# Changing a nanobody against a RelE/ParE family toxin

The target was a type II toxin-antitoxin system RelE/ParE family toxin from a Verrucomicrobiota bacterium.

Target sequence: MPEYIRQVVRERRFEYELRGLIAEAIAADQFVEAAEFLIARDPLIGSQTEDPRVWAMPMALVEGAQVVLYYTFDENTVWFLSITRISNEQ

Starting nanobody, numbered sequentially: QVQLVESGGGLVQAGGSLRLSCAASGRTDSIRIMGWFRQAPGKERDIVAAIMTGGNFTYYADSVKGRFTISRDNAKNTVYLQMNSLKPEDTAVYYCNADSRDRKTGRSYDSWGQGTQVTVSS

Here is the predicted structure of the unmutated complex.
């Protein structure tokens, strides 16, 4: 069975939030490449949120800070919707 | 293009260790990410671990965190998967993958190895 890779569309909100989390452009591009590699191949790698159309993938930044990437998908496309830092206060 | 050759698979008792190697050749300067996937009989091919060539990013599937370590030797264009505390559930064919970008076109493409069998006996 052929395994195709979905196209990835990065929403404007995601792009804005990403730049706030990773200021250096090369590092931000590298993070996106890793996220696309993981999620576009198998979007079920994440977990569904309370909205069943929205999925969440916890990831780590290079320096170890934890973030969650929120996305949705259909059979051909993954949309990166937003990305937020996880608080480590617990 | 990019060619990948895996080695290091075999039979090992539960609790044991193995180290897989994946040597890349060809257009290795185009590789952005290398990873290990595995496929057990009757199951889908699942990601195990991945590492970026140009940074410190690594990824591990939850089922292997703390037991497996991915690493890269850039001088040899080789990626390793150190597998410790092996369980029978780790039994699978392990495939090396390289995700590359063509600098002229900007397109991404995948390369896959032929796979190496890992069998963990109880």
């Amino acid at each position: 069975m052929p395994e195709y890779i979905r196209q990835v569309v990065r929403e404007r909100r995601f792009e804005y939030e990403l730049r706030g989390l990773i200021a250096e452009a090369i590092a931000a591009d590298q993070f996106v490449e890793a996220a696309e590699f993981l999620i576009a191949r198998d979007p079920l790698i994440g977990s569904q949120t309370e909205d069943p159309r929205v999925w969440a993938m916890p990831m780590a930044l290079v320096e170890g800070a934890q973030v969650v990437l929120y996305y949705t998908f259909d059979e051909n496309t993954v949309w990166f919707l937003s990305i937020t830092r996880i608080s480590n206060e617990q | 293009q990019v060619q990948l050759v895996e080695s290091g698979g075999g039979l090992v008792q539960a609790g044991g260790s193995l180290r897989l190697s994946c040597a890349a050749s060809g257009r290795t300067d185009s590789i952005r990410i290398m990873g290990w996937f595995r496929q057990a009989p009757g199951k889908e091919r699942d990601i195990v671990a991945a590492i970026m060539t140009g940074g410190n990013f690594t990824y591990y599937a939850d089922s292997v965190k703390g037991r497996f370590t991915i690493s890269r030797d850039n001088a040899k264009n080789t990626v390793y998967l150190q597998m410790n505390s092996l369980k029978p559930e780790d039994t699978a064919v392990y495939y090396c993958n390289a995700d590359s970008r063509d600098r002229k076109t900007g397109r991404s493409y995948d390369s896959w190895g032929q796979g190496t069998q890992v069998t963990v006996s109880s």

All structures and binding effects here were computed rather than measured, and may be mistaken.

## Phe57 to Leu and Arg101 to Phe

In the starting nanobody, the first baseline, Phe57 lay against the target's Ala34 and Met59, while Arg101 had no lasting contact. One would expect the variant with Leu57 and Phe101 to bind far more weakly than the baseline. It could not be placed reliably on the target, so contacts offered no explanation.

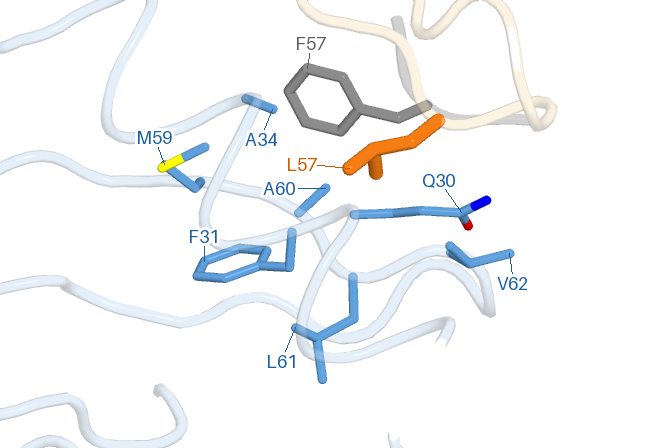
Phe57 to Leu, with the old side chain gray, the new one orange, and target residues including Ala34 and Met59 blue. Dashes in these pictures mark polar contacts in a single prediction; the description keeps to bonds found in a majority of the models.

## Arg32 to His and Arg101 to His

The binder's Arg32 only grazed the target's Glu33, and Arg101 had no steady partner. Basically, changing both to histidine pushed predicted binding downward. Again, no trustworthy binding arrangement emerged, leaving the cause open.

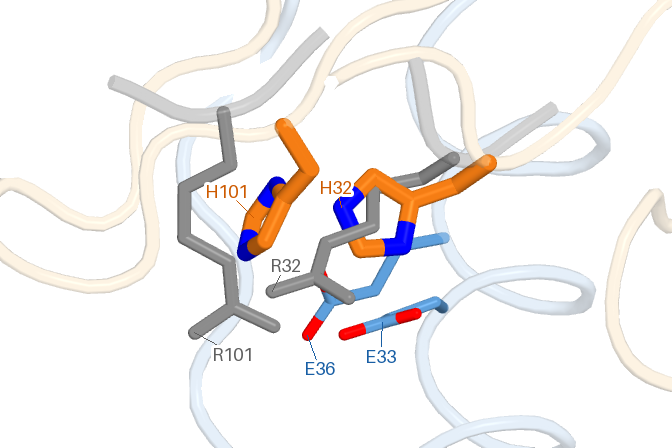
Arg32 to His and Arg101 to His, with target Glu33 and Glu36.

## Gly55 to Ser and Asp99 to Tyr

The binder's Gly55 brushed target Gln30, while Asp99 touched target Phe37 and formed a salt bridge with Arg41. With Ser55 and Tyr99, predicted binding came out far stronger, and this became the baseline.

Ser55 still only brushed Gln30, but Tyr99 reached both Ile5 and Phe37 on the target. The binder's Arg107 gained contacts with target Tyr4 and Gln7, and Ser108 made a backbone hydrogen bond with Ile5, although Tyr59 lost some packing. Better seating of the CDR3 loop probably outweighed the lost salt bridge, but neither change was tried alone.

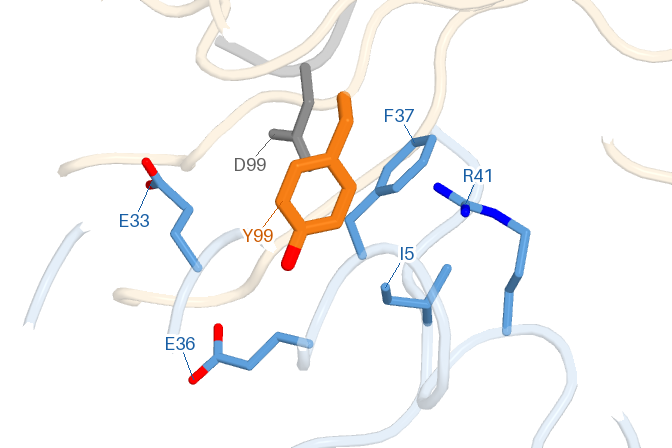
Asp99 to Tyr, with target Ile5, Phe37 and Arg41.

## Met52 to Gln and Tyr59 to Ile

The binder's Met52 rested on target Gln30, Glu33 and Ala34, and Tyr59 on Leu38. Once Gln52 and Ile59 were introduced, the modelled interaction was strengthened, and both were kept.

Gln52 hydrogen-bonded to Glu33 and the backbone of Gln30. Ile59 touched target Phe37 as well as Leu38, suggesting that a compact, branched side chain suited this greasy helix face. Either change could have contributed.

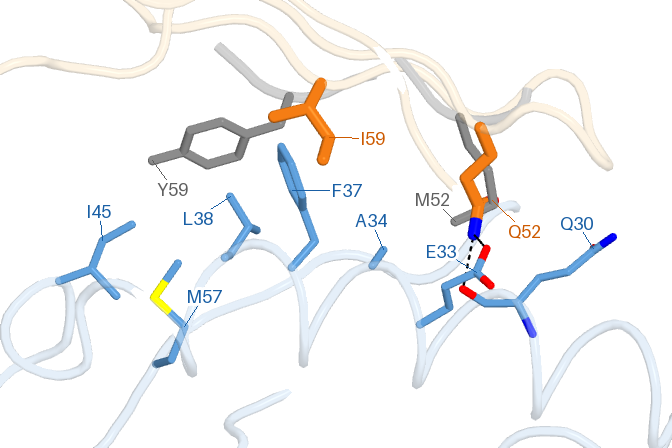
Met52 to Gln and Tyr59 to Ile, with target Gln30, Glu33, Phe37 and Leu38.

## Arg107 to Phe and Ser108 to Asp

The binder's Arg107 lay along target Tyr4 and Gln7, and both it and Ser108 hydrogen-bonded to the backbone of target Ile5. Where they became Phe and Asp, predicted affinity fell sharply, so the baseline stood.

Phe107 found no stable contact, and Asp108 sat near the target's negatively charged Glu36. Lost hydrogen bonds and charge repulsion were both plausible causes.

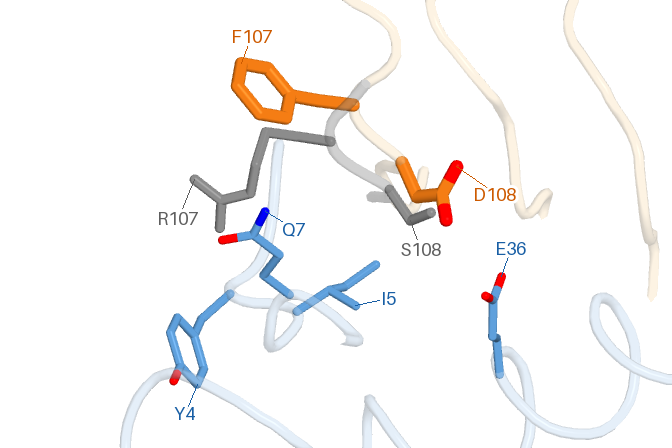
Arg107 to Phe and Ser108 to Asp, with target Tyr4, Ile5, Gln7 and Glu36.

## Tyr99 to Asn and Asp110 to Tyr

The binder's Tyr99 covered target Ile5 and Phe37. Its Asp110 formed a salt bridge with target Arg41 and a backbone hydrogen bond with the like-charged Glu3. The binder with Asn99 and Tyr110 was predicted to underperform the baseline by a wide margin.

Asn99 lost Ile5. Tyr110 kept the backbone bond and touched target Ile5, Phe37 and Arg41, but that apparently could not make up for the missing salt bridge and the smaller, polar residue at 99.

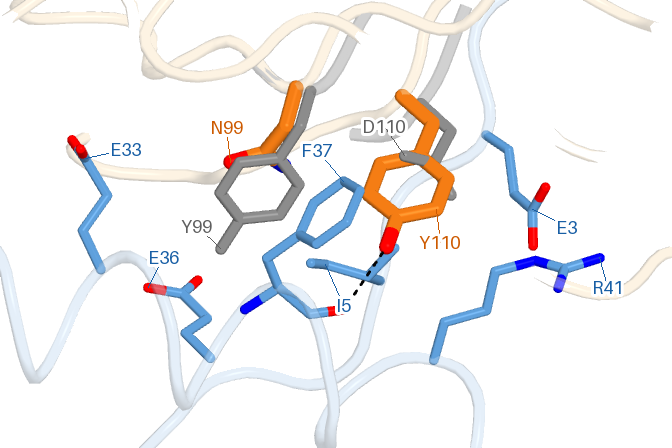
Tyr99 to Asn and Asp110 to Tyr, with target Glu3, Ile5, Phe37 and Arg41.

## Ile33 to Asp and Gly54 to Glu

The binder's Ile33 pressed against target Glu33 and Phe37, while Gly54 skimmed Gln30. One would expect the variant with Asp33 and Glu54 to bind much more weakly than the baseline.

Asp33 kept the same neighbours, putting a negative charge beside an acid and an aromatic ring, probably a poor match. Glu54 found no steady partner, and the binder's Gln52 lost its hydrogen bond to Glu33.

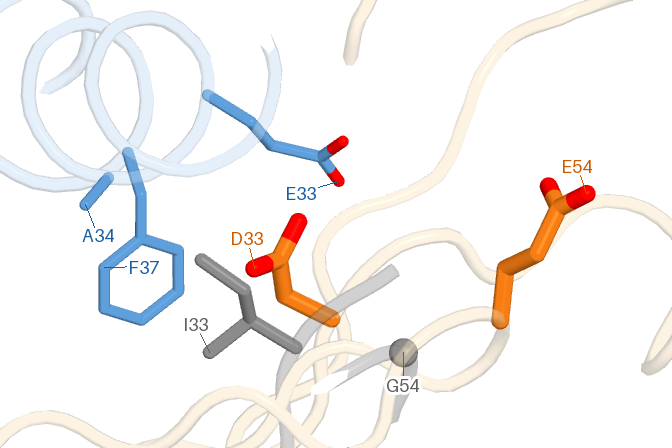
Ile33 to Asp and Gly54 to Glu, with target Glu33, Ala34 and Phe37.

## Arg32 to Leu and Tyr109 to Pro

In this baseline, Arg32 formed a salt bridge with target Glu33, and Tyr109 leaned on target Pro2 and Tyr4. Basically, Leu32 and Pro109 pushed computed binding steeply downward.

The nanobody docked differently, with Leu32 on target Gln30 and Pro109 on Arg41. Proline restricts the backbone and may have distorted CDR3, on top of the loss of a ring and a charge.

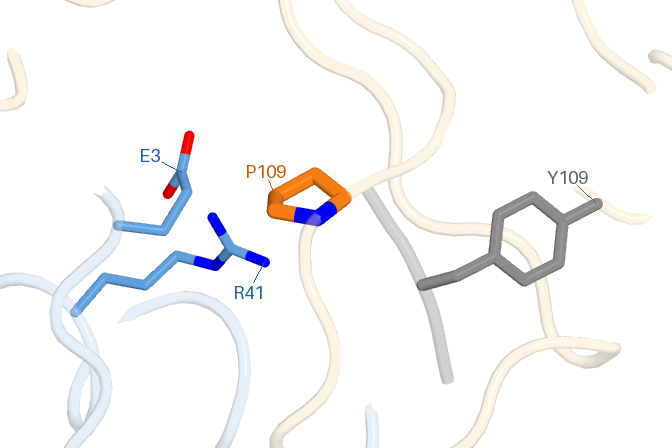
Tyr109 to Pro, with the old binder overlaid on the new pose beside target Glu3 and Arg41.

## Tyr99 to Leu

The binder's Tyr99 contacted target Ile5 and Phe37. With leucine there, predicted binding came out about equal to the baseline, and tyrosine stayed. Leu99 reached both residues too, suggesting that this position needed hydrophobic bulk more than a ring or hydroxyl.

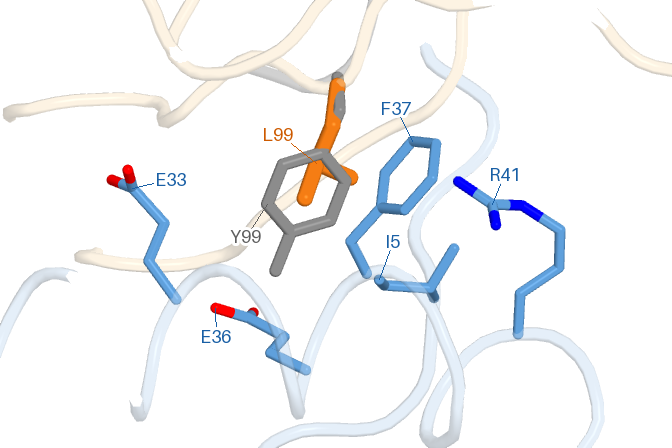
Tyr99 to Leu, with target Ile5 and Phe37.

## Ile33 to Trp and Asp110 to Gly

The binder's Ile33 touched target Glu33 and Phe37, while Asp110 paired with target Arg41 and the Glu3 backbone. Once Trp33 and Gly110 were introduced, the modelled interaction was severely undermined.

Trp33 added contact with target Ala34 and a hydrogen bond to the Glu33 backbone. Gly110 kept only the backbone bond. Losing the salt bridge may have been costly, though tryptophan's bulk could also have hurt.

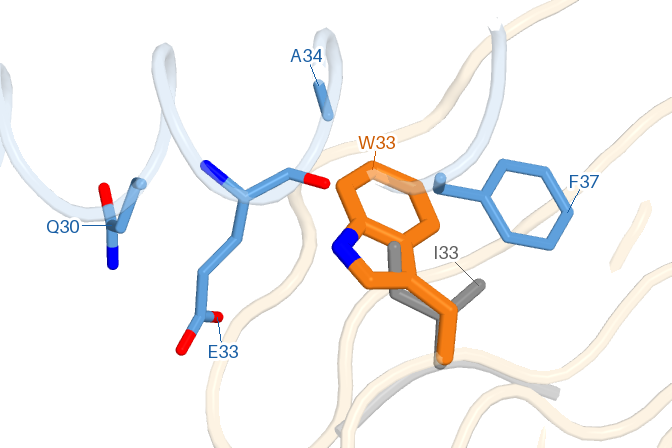
Ile33 to Trp, with target Glu33, Ala34 and Phe37.

## Gln52 to Thr and Ser55 to Thr

The binder's Gln52 hydrogen-bonded to target Gln30 and Glu33, while Ser55 hardly reached Gln30. Where both became threonine, predicted affinity slipped below the baseline.

Thr55 gained a hydrogen bond to Gln30, but Thr52 merely grazed Glu33. Threonine was probably too short at 52 to engage the helix.

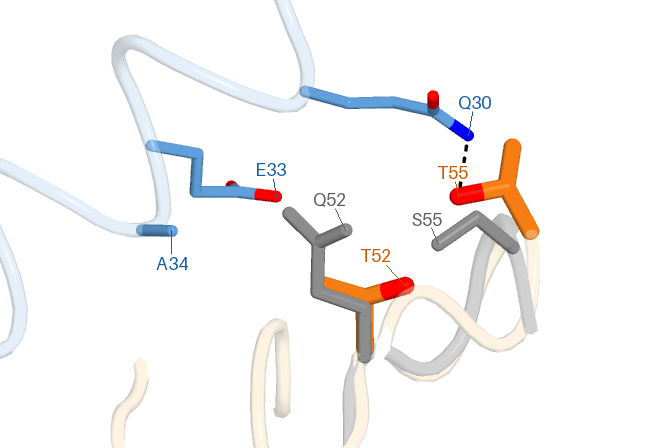
Gln52 to Thr and Ser55 to Thr, with target Gln30, Glu33 and Ala34.

## Asp102 to Asn

The binder's Asp102 made only glancing contact with target Tyr4. The binder with Asn102 was predicted to match the baseline, and the change was not kept. Its new hydrogen bond to Tyr4 perhaps did little more than replace bonds to water.

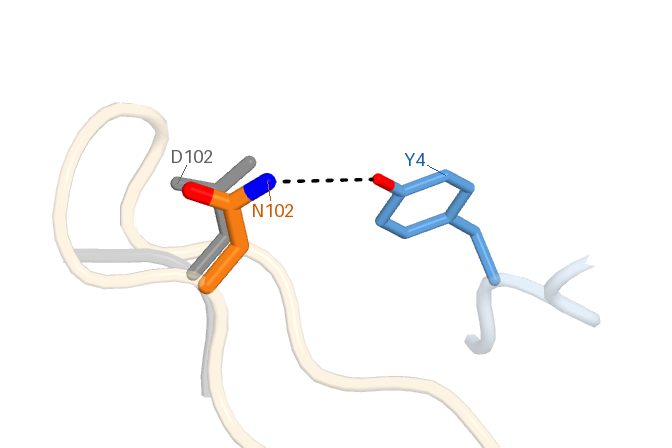
Asp102 to Asn, with target Tyr4.

## Arg32 to Thr

The binder's Arg32 lay against target Glu33 and paired with its charge. One would expect the Thr32 variant to bind more weakly than the baseline. Threonine kept the contact but lost the salt bridge, a possible cause, while the binder's Ser108 also stopped resting on target Ile5.

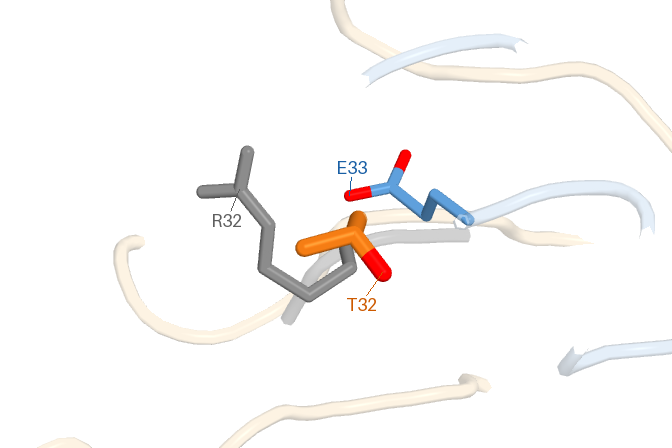
Arg32 to Thr, with target Glu33.

## Tyr109 to Gln

The binder's Tyr109 sat against target Pro2 and Tyr4. Basically, glutamine there pushed predicted binding downward.

Gln109 made no lasting contact, Ser108 lost its backbone bond to target Ile5, and Arg107 came off target Tyr4. The ring seemed to hold this whole stretch of CDR3 against the target.

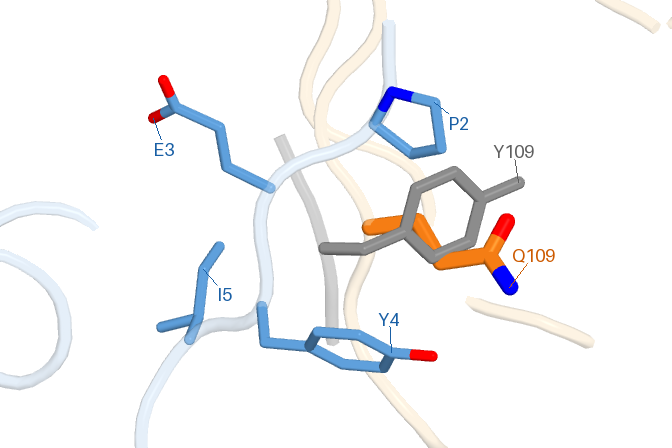
Tyr109 to Gln, with target Pro2, Tyr4 and Ile5.

## Phe57 to Ile

The binder's Phe57 touched target Ala34. With isoleucine there, computed binding came out stronger, giving a new baseline.

Ile57 and Ser55 settled against target Gln30, Ile59 took over Ala34, and Asp110 reached Ile5. The smaller side chain may have let CDR2 fit the helix more closely, although the Arg32 salt bridge and some Ser108 packing disappeared. The similarly sized leucine had fared badly here, but in the starting nanobody and alongside Arg101 to Phe.

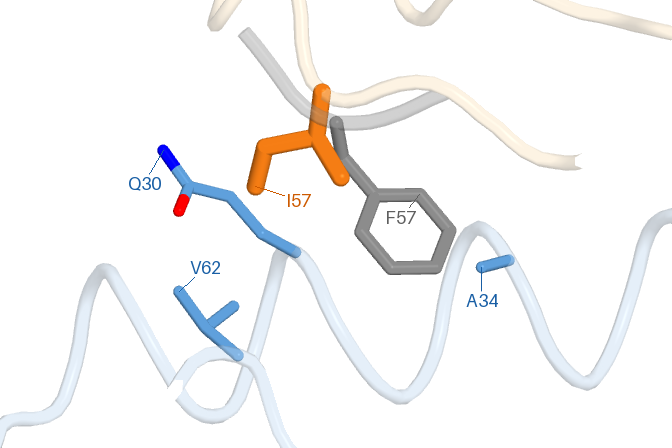
Phe57 to Ile, with target Gln30, Ala34 and Val62.

## Ile59 to Tyr and Ser108 to Arg

The binder's Ile59 now spanned target Ala34, Phe37 and Leu38, and Ser108 bonded to the Ile5 backbone. Once Tyr59 and Arg108 were introduced, the predicted interaction was greatly undermined.

Arg108 kept the backbone bond and added a salt bridge to target Glu36, but Tyr59 touched only Leu38. Poorer coverage of the helix was a likely cause, though arginine could have shared the blame.

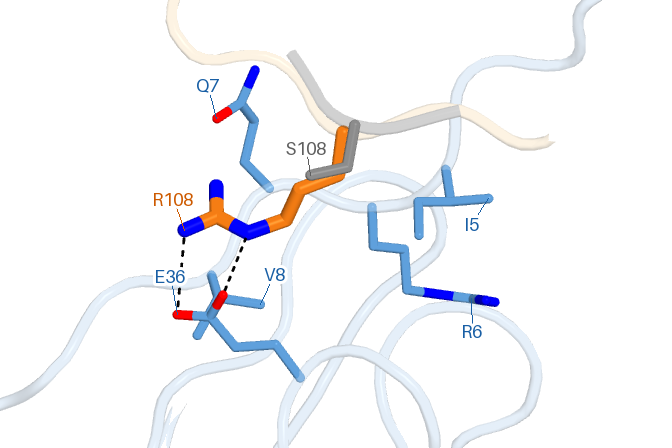
Ser108 to Arg, with target Ile5 and Glu36.

## Gln52 to Met

The binder's Gln52 hydrogen-bonded to target Glu33 and the Gln30 backbone. Where methionine was restored, predicted affinity was roughly preserved, and glutamine stayed.

Met52 lay across target Gln30, Glu33 and Ala34, and the Arg32 salt bridge returned. Packing apparently substituted for hydrogen bonding, hinting that Ile59 mattered more in the earlier paired gain.

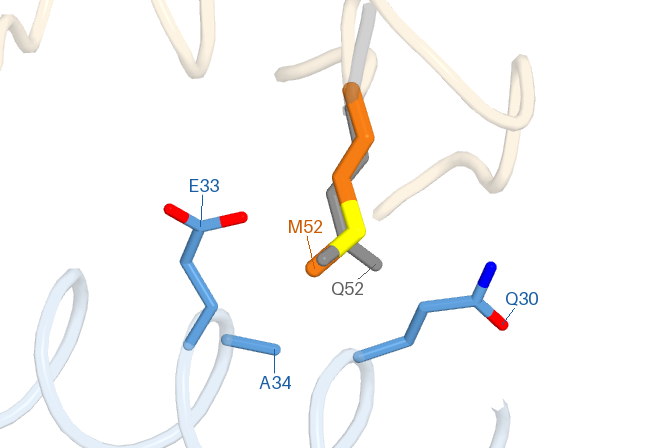
Gln52 to Met, with target Gln30, Glu33 and Ala34.

## What this target wants from a binder

The best design carried Met52 to Gln, Gly55 to Ser, Phe57 to Ile, Tyr59 to Ile and Asp99 to Tyr. It was predicted to bind far more strongly than the start, with a confidently modelled interface.

Final sequence: QVQLVESGGGLVQAGGSLRLSCAASGRTDSIRIMGWFRQAPGKERDIVAAIQTGSNITIYADSVKGRFTISRDNAKNTVYLQMNSLKPEDTAVYYCNAYSRDRKTGRSYDSWGQGTQVTVSS

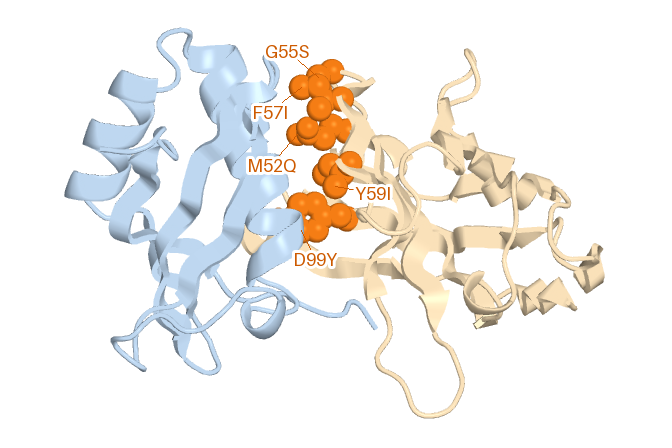
The final complex, with the target pale blue, the binder pale orange and the changed side chains as orange spheres.

The predictions favored a hydrophobic cradle around target Phe37, formed by the binder's Ile33, Phe37, Ile47, Ala50, Ile59 and either Tyr or Leu at 99. Near target Gln30, they preferred Ile over Phe at binder position 57, and a long side chain, Gln or Met, at 52. Arg beat Thr at 32, although its salt bridge was absent from the best design.

They also favored CDR3 lying along the target's N-terminal stretch, with the binder's Arg107 and Tyr109 against target Tyr4, backbone hydrogen bonds from Ser108 and Asp110, and the latter's charge facing target Arg41.

They argued against removing the ring at binder position 109. On the weaker evidence of paired changes, they also disfavored acids at 33 or 108, beside target Glu33 and Glu36, as well as Tyr at 59, small polar residues at 99 and losing the acid at 110.